Nanobody design against a FeoA-like domain

The target was a FeoA-like domain-containing protein from Eubacteriales, a member of a family associated with ferrous iron transport.

Target sequence: MNRPLSSIKKGSVVYIQNIESCSQCKHHLEEMGFIPGTPVEVCRCCNKGPLVVAIRGGKIMLGQEMARHIMVK

Starting nanobody: EVQLVESGGGLVQAGGSLRLSCAASGFTVSDADITWYRQAPGKEREWVAAILIIEGPFYADSVKGRFTISRDNSKNTVYLQMNSLKPEDTAVYYCNVLVYTRSGFGREYWGQGTQVTVSS

Backbone model:
């Protein structure tokens, strides 16, 4: 089941599937390591604030709008 | 070596204004994702405002239109301008940064907090 990263609860580990509906941000997200098959842990989230995720052994902060284009399972 | 020094809190009457500062050393504020959080007594810490390297600024609904986050790169400082303050804004305000290294690793740092008290 593909879900947006913005919907994933704190503490979950999910895997990147693809980036949808944002061709320009796709390039930026892929450069940050959001590539298919990559595991991502949601370290901190809130309904309307930025997410903090762990990816590639480091942390990245994402706005909700950008995170909703990142599909995971 | 990374340090965040918050200042600008205090006691103010409702309707007043305060400007919080988060002075950074050990990194450049333009290379970091920056967030203000607050925690009122007996409540969970809540997100207030953020300014990210490639996104933002963003505001919680409760402060939108009243608060403004900004950077001053020449002073390596982030500000939270708080206008039209309400008693509900009473909290300890924390500066949070995520500092990215050249390898792409983000390291998270927190300030010590600054008290804001809004009297009616």
């Amino acid at each position: 089941m593909n879900r947006p990263l913005s919907s994933i609860k704190k503490g979950s580990v999910v895997y990147i599937q693809n980036i949808e509906s944002c061709s320009q941000c796709k390039h930026h997200l892929e450069e940050m390591g959001f590539i298919p098959g990559t595991p991502v842990e949601v370290c901190r989230c809130c309904n309307k604030g930025p997410l903090v995720v762990a990816i590639r052994g480091g942390k990245i902060m994402l706005g909700q709008e950008m995170a909703r284009h990142i599909m995971v399972k | 070596e990374v340090q965040l020094v918050e200042s600008g809190g205090g006691l103010v009457q409702a309707g007043g204004s305060l400007r919080l500062s988060c002075a950074a050393s050990g990194f450049t504020v333009s290379d970091a994702d920056i967030t203000w959080y607050r925690q009122a007594p007996g409540k969970e810490r809540e997100w207030v405002a953020a300014i990210l390297i490639i996104e933002g600024p963003f505001y919680a609904d409760s402060v939108k239109g009243r608060f403004t986050i900004s950077r001053d790169n020449s002073k390596n400082t982030v500000y939270l301008q708080m206008n039209s303050l309400k008693p509900e804004d009473t909290a300890v305000y924390y500066c949070n940064v995520l500092v990215y290294t050249r390898s792409g690793f983000g390291r998270e740092y927190w300030g010590q907090g600054t008290q804001v008290t809004v009297s009616s």

The site centred on the target strand from G58 to L62, which carries the charged K59 and the nonpolar I60 and M61. Around it lay strand residues R44 and V52, loop residues including K48, P50, R56 and G63, and helix residues including H28, M32 and M66. Numbering is sequential along each chain and follows no antibody scheme.

The structures and binding outcomes are all predictions, with no affinity measurements behind them. Each step made one or more changes to the best design so far, called the reference, and was compared with it. Changes always refer to the nanobody.

Step 1 made A50E in CDR2, where the alanine had rested against target P50. Predicted binding was far weaker, and the variant could not be placed on the target with confidence. A long, charged side chain probably fitted badly in a spot where a methyl group had met a proline ring.

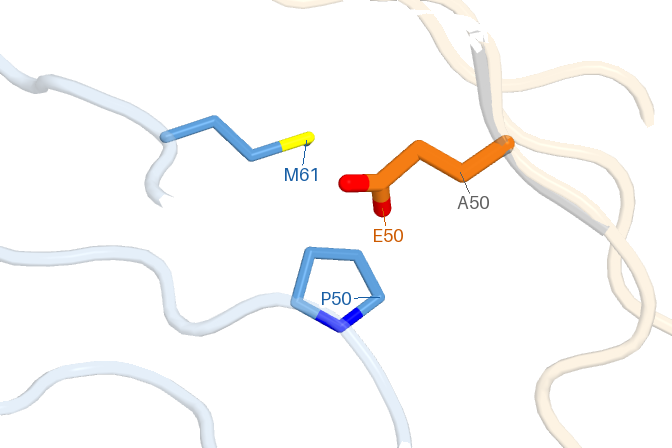
A50E is laid onto the earlier pose, with the old side chain gray, the new one orange, and target P50 and M61 blue. Dashes in these pictures mark polar contacts in a single prediction; some don't hold up in repeat predictions, and the text doesn't count them.

Step 2 made L52M, at a CDR2 leucine that touched target M61 and L62. The variant ranked about level, and the reference stayed. Methionine kept those contacts and also reached target P50, while packing elsewhere shifted both ways. One flexible nonpolar side chain seemed to serve about as well as another.

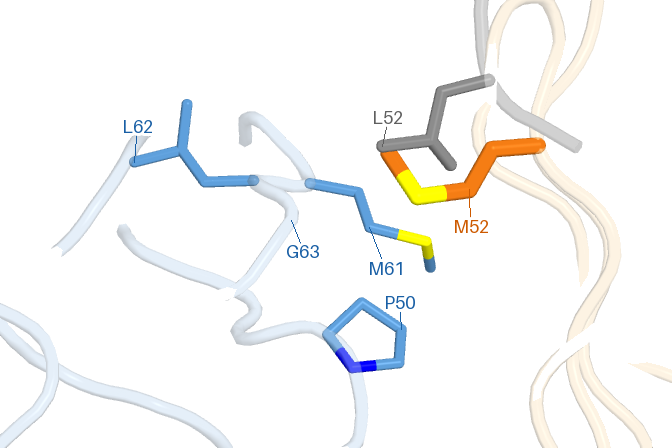
L52M is shown beside target P50, M61, L62 and G63.

Step 3 made F105T in CDR3, where the phenylalanine lay over target G57 and G58. This was a predicted gain, and the variant became the reference. Threonine sat against target G58 and I60, and binder Y37 added packing against target R44. The short, branched side chain may have nestled against the strand better than the ring had.

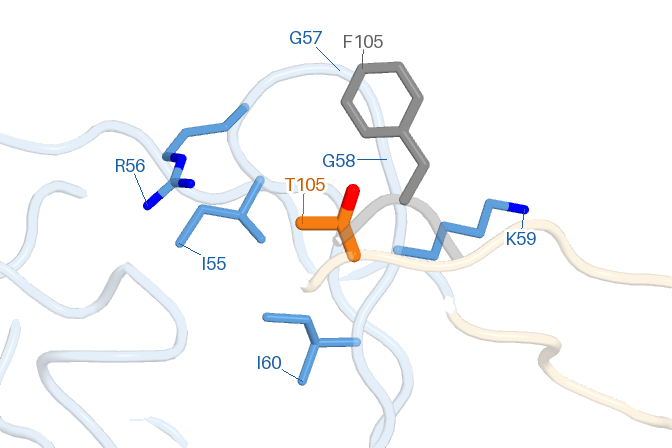
F105T is shown along the target stretch from I55 to I60.

Step 4 combined N96L/Y100F/T105A in CDR3. Binder N96 had only grazed target R44 and M61, Y100 had touched target I60 and hydrogen-bonded to the M61 backbone, and T105 had met target G58 and I60. The variant ranked far lower and gave no reliable pose. Losing the tyrosine hydroxyl and trimming the threonine could both have loosened the hold on the strand, but the effects were not separable.

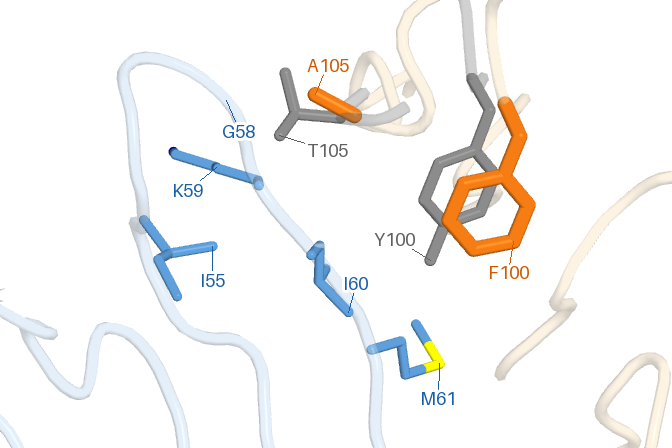
T105A and Y100F are shown with target I55 and G58 to M61.

Step 5 made I54F/P57E/F58Y in CDR2. Binder I54 had been touching target H28 and M66, while P57 and F58 had no lasting contacts. Predicted binding was stronger, and all three changes were carried forward. F54 lay against target H28 alone, Y58 brushed target G63, and E57 had no steady partner. Binder A50 and L52 lost their packing against target P50 and L62, respectively. An aromatic ring may suit the histidine, but the contacts did not clearly account for the gain.

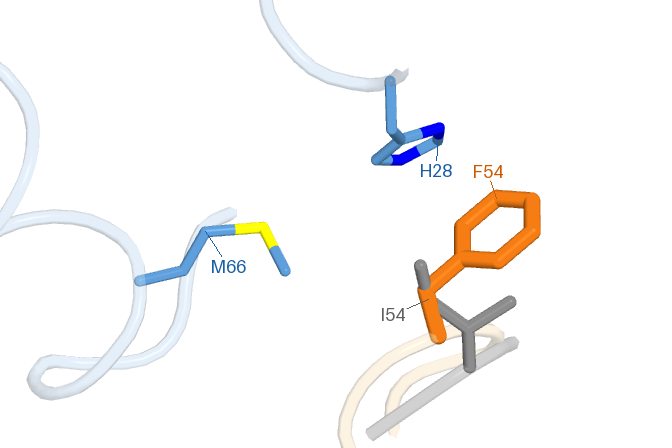
I54F is shown with target H28 and M66.

Step 6 made T28S/I34T/T101G, at CDR1 and CDR3 positions that had no persistent contact with the target. Predicted binding was essentially unchanged, and the set was not adopted. The new residues did not engage the target either, which probably explained the tolerance.

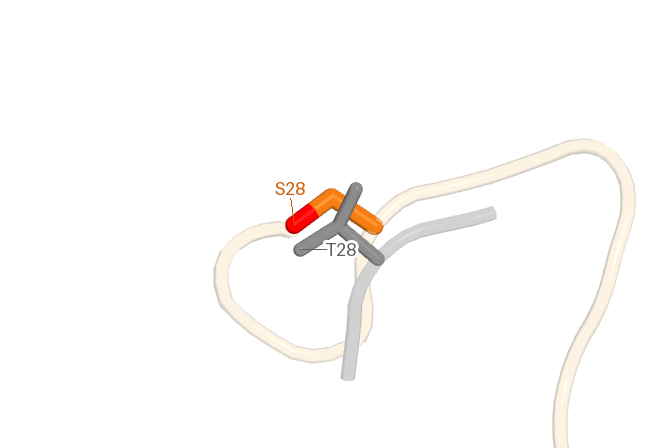
T28S is shown, with no target residue near enough to draw.

Step 7 made E55D in CDR2. The glutamate had hydrogen-bonded to the backbone of target G63 and leaned on G63 and M66. The change was expected to hurt. Aspartate kept the hydrogen bond and the M66 contact but lost the packing against G63. Since the charge was the same, the extra methylene of glutamate appeared to matter for reach or fit.

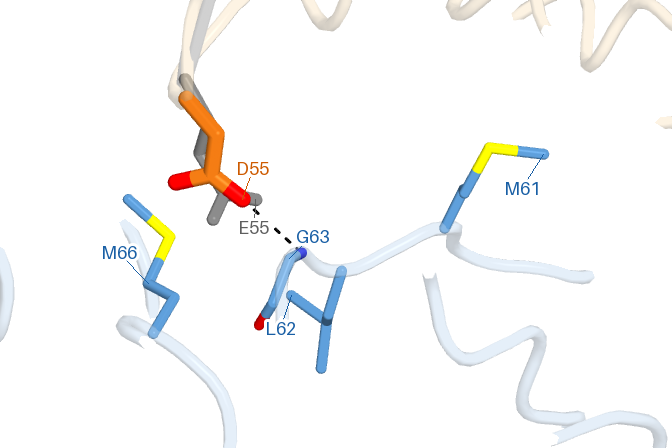
E55D is shown near target M61, L62, G63 and M66.

Step 8 made T28S/D31S/L52A. Of the old residues, only L52 had a steady partner, target M61. The result was a predicted loss. Alanine hardly reached M61, although binder I54F and the other earlier changes were still in place and binder L98 picked up target V52. Reduced nonpolar cover over M61 was the likeliest cause, though L52A was not tested alone.

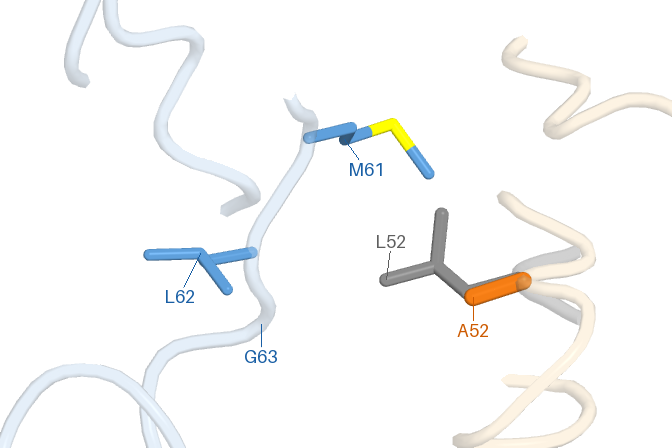
L52A is shown with target M61, L62 and G63.

Step 9 made I34T/L98I/R107D. Binder L98 had lain across target K59, I60 and M61, while I34 and R107 had no regular contacts. The variant ranked higher and became the reference. Isoleucine retained K59 and M61 but not I60, and neither T34 nor D107 engaged the target, so the contacts left the gain unexplained. Beta-branching at 98 might have steadied an extended backbone, or a less positive binder might have suited this basic site.

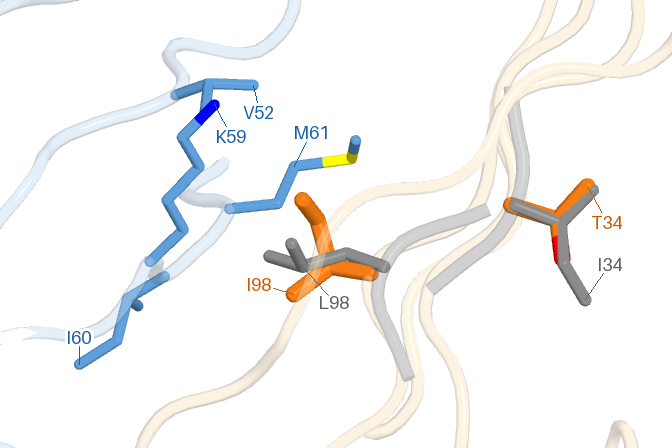
L98I and I34T are shown with target V52, K59, I60 and M61.

Step 10 made E55M/S103E/G106Q. Binder E55 had bonded to the target G63 backbone and touched M66, S103 had a backbone hydrogen bond with target R56, and G106 had paired backbone to backbone with target K59. A large predicted loss followed, with no dependable model of the complex. Methionine could not have replaced the carboxylate's hydrogen bond, and glutamine may have crowded the strand pairing, but no single change could be blamed.

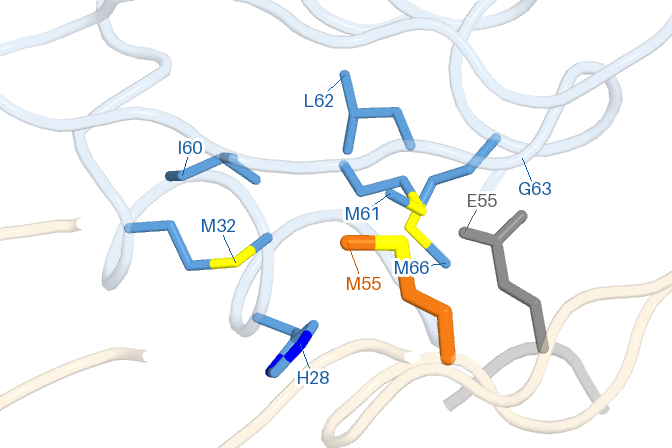
E55M is shown among target H28, M32, I60 to G63, and M66.

Step 11 made E55L/Y58S/N96E. Binder E55 had its contacts with target G63 and M66, Y58 lightly touched target G63 and E65, and N96 now hydrogen-bonded to target R44. Predicted binding was much weaker. Leucine kept M66 but lost the bond to G63, and S58 had no steady contact. E96 formed a salt bridge with target R44, and binder A50 regained target P50. Those additions apparently could not offset what CDR2 had given up.

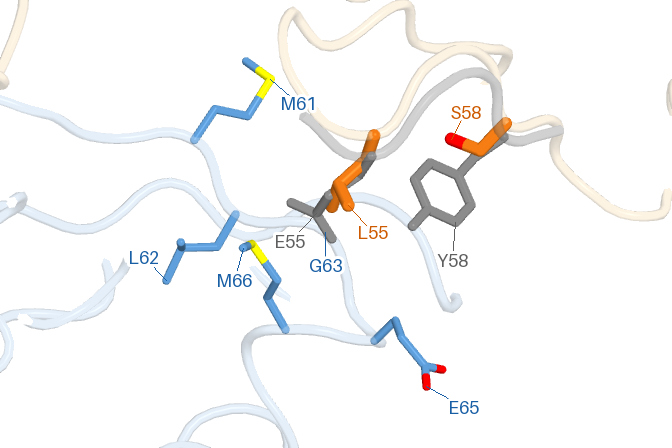
E55L and Y58S are shown near target M61 to G63, E65 and M66.

Step 12 made S103G, at the serine that shared a backbone hydrogen bond with target R56. The change was predicted to be neutral, and serine stayed. Glycine made the same bond, suggesting that the side chain contributed little. Binder R45 also came close to the like-charged target R44, with no evident net cost.

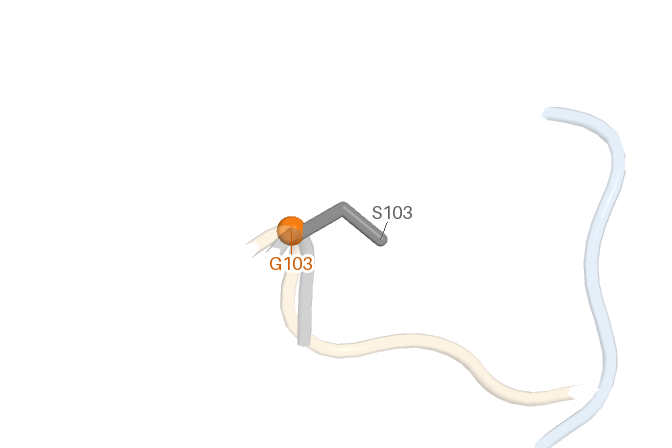
S103G is shown, with no target residue within drawing range.

Step 13 made D33S/Y58H/G104K. Binder D33 in CDR1 had rested on target M61, Y58 had skimmed target G63 and E65, and G104 had faint contact with target M32, R56 and I60. The variant ranked lower. S33 still touched M61, H58 had no steady partner, and K104 formed a salt bridge with target E31. Binder F54 and I98 also gained target M32 and V52, respectively. The added contacts did not explain a loss; perhaps the loop needed the flexibility of glycine.

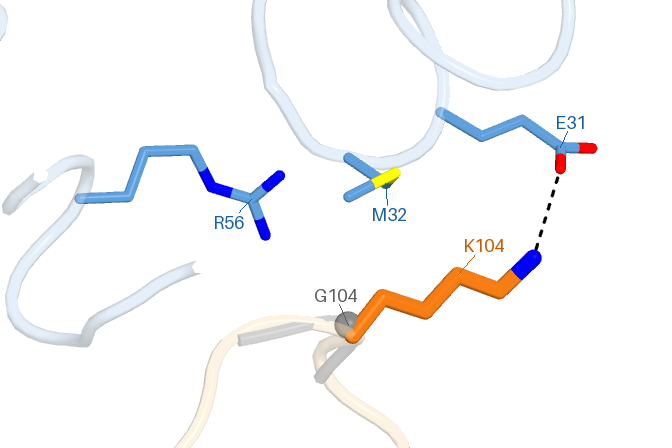
G104K is shown with target E31, M32 and R56.

Step 14 made D33N/G106N/E108P. Binder D33 had touched target M61, G106 had paired with the target K59 backbone, and E108 had formed salt bridges with target R44 and K59. The set was expected to hurt greatly, and no trustworthy pose emerged. Proline removed the negative charge facing those basic residues and, along with the loss of glycine, may have distorted CDR3.

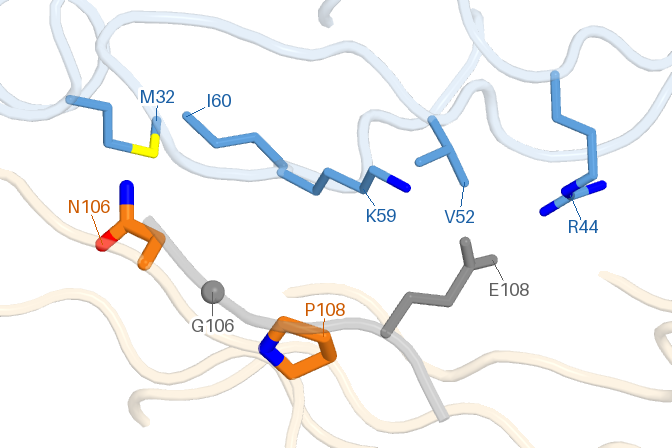
G106N and E108P are shown with target M32, R44, V52, K59 and I60.

Step 15 made F54I/G106R/E108D, replacing the ring against target H28, the glycine paired with target K59, and the glutamate bridging target R44 and K59. The variant ranked far lower. All those interactions survived, and R106 added packing along target G58 to I60, while binder I98 reached target V52. However, binder S103 lost its bond to target R56, and binder Y37 and T105 lost packing against target R44 and G58, respectively. A bulky residue at 106 or a shorter acid at 108 may have displaced CDR3, and the reversal at 54 may also have contributed.

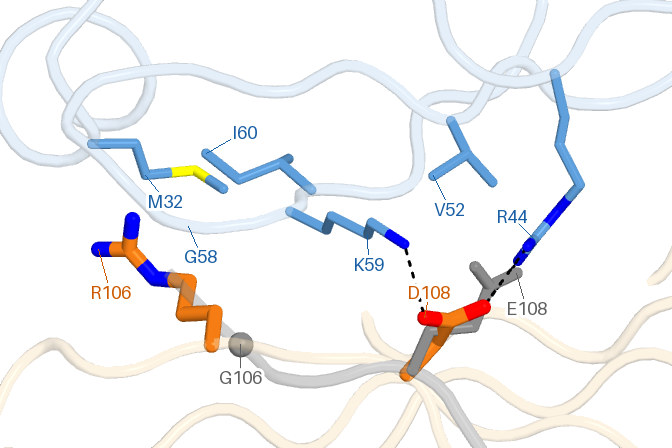
G106R and E108D are shown with target M32, R44, V52 and G58 to I60.

Step 16 made I98Y/S103P/T105S. Binder I98 had sat against target K59 and M61, S103 had bonded to target R56, and T105 had met target G58 and I60. Predicted binding was weaker. Y98 touched target V52 and M61, P103 traded the R56 bond for contact with target E31 and M32, and S105 only skimmed the strand. Target R44 lost its packing with binder Y37 and its bond to N96, and target K59 lost its salt bridge with binder E108. The larger ring may have disturbed this polar cluster, while serine lacked the methyl group of threonine.

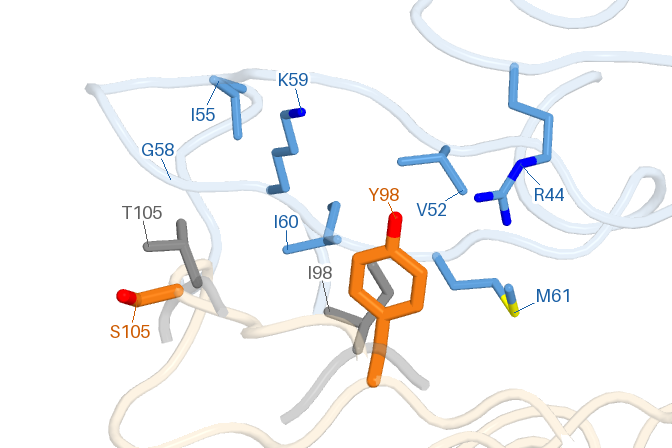
I98Y and T105S are shown with target R44, V52, I55 and G58 to M61.

Step 17 made E55L alone, at the glutamate that bonded to the target G63 backbone and touched M66. The predicted loss was large. Leucine preserved the M66 contact but could not make the hydrogen bond, which suggested that nonpolar packing was no substitute for it. This change could by itself have accounted for the outcome of step 11.

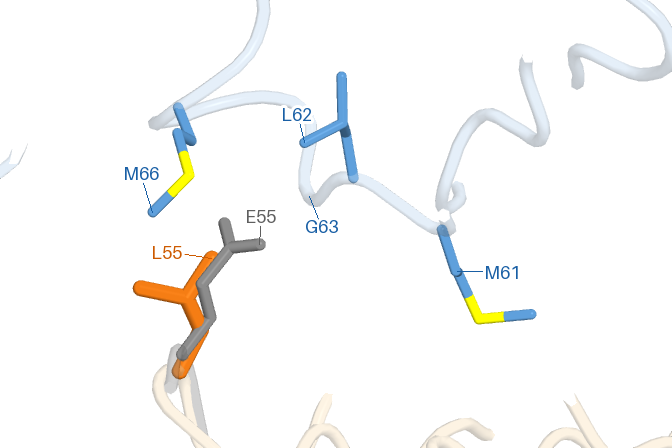
E55L is shown beside target M61, L62, G63 and M66.

Step 18 made L52I/N96L/Y100Q. Binder L52 had touched target M61, N96 had bonded to target R44, and Y100 had lain on target I60 while bonding to the M61 backbone. The variant ranked far lower. I52 kept M61 and, along with binder A50, reached target P50, but L96 and Q100 only grazed target R44 and M32, respectively. Binder Y37 lost its hydrogen bond to R44, and T105 lost its packing on I60. Step 4 had also replaced N96 and Y100, so one or both probably mattered, though neither was changed alone.

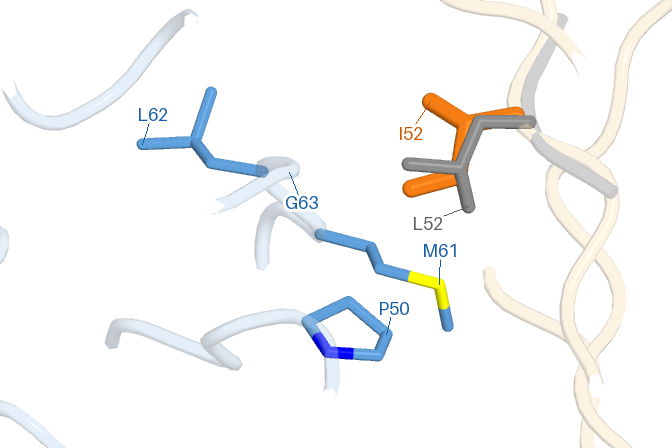
L52I is shown with target P50, M61, L62 and G63.

The best design overall was the reference set in step 9, carrying I34T/I54F/P57E/F58Y/L98I/F105T/R107D. Its predicted binding was far stronger than that of the starting nanobody, and its interface was modelled with confidence.

Final nanobody: EVQLVESGGGLVQAGGSLRLSCAASGFTVSDADTTWYRQAPGKEREWVAAILIFEGEYYADSVKGRFTISRDNSKNTVYLQMNSLKPEDTAVYYCNVIVYTRSGTGDEYWGQGTQVTVSS

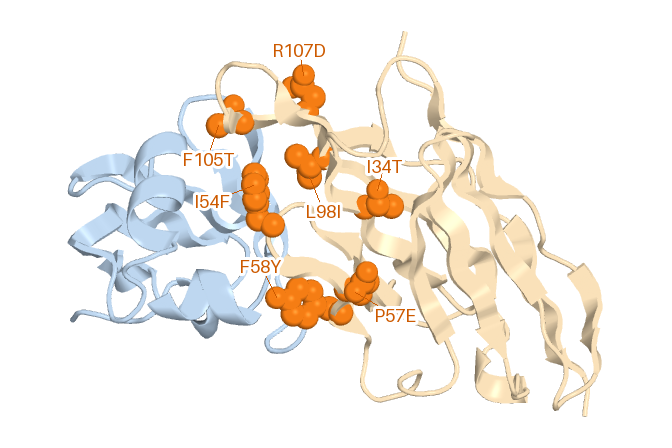
The final complex is shown with the target pale blue, the binder pale orange, and side chains that differ from the start as orange spheres.

The predictions favored a binder whose CDR3 lay closely along the target strand from G58 to M61. That meant glycine at 106 pairing with the K59 backbone, tyrosine at 100 covering I60 and bonding to the M61 backbone, an aliphatic residue at 98, and threonine at 105. Of these, only the threonine was supported by a change made alone. On the basic side of the site, the favored design offered acidic and polar partners: binder E108 for target R44 and K59, binder N96 and Y37 for R44, and binder D61 for target K48. Framework W47 covered target K48 to P50 and W110 lay against R44, though no framework position was varied.

In CDR2, the clearest predicted preference was for glutamate at 55, long and polar enough to meet the target G63 backbone, as both aspartate and leucine ranked lower. The models also favored keeping alanine at 50 and placing leucine or methionine at 52 over target M61, with less certain support for phenylalanine at 54 against target H28. The side chain at 103 appeared dispensable. The predictions argued against a large charged residue at 50 and, from combined changes only, against shrinking 52, enlarging 98 or 106, or replacing N96, Y100 or E108. They gave no support to seeking a new salt bridge or extra packing at the expense of the existing hydrogen bonds to the target backbone.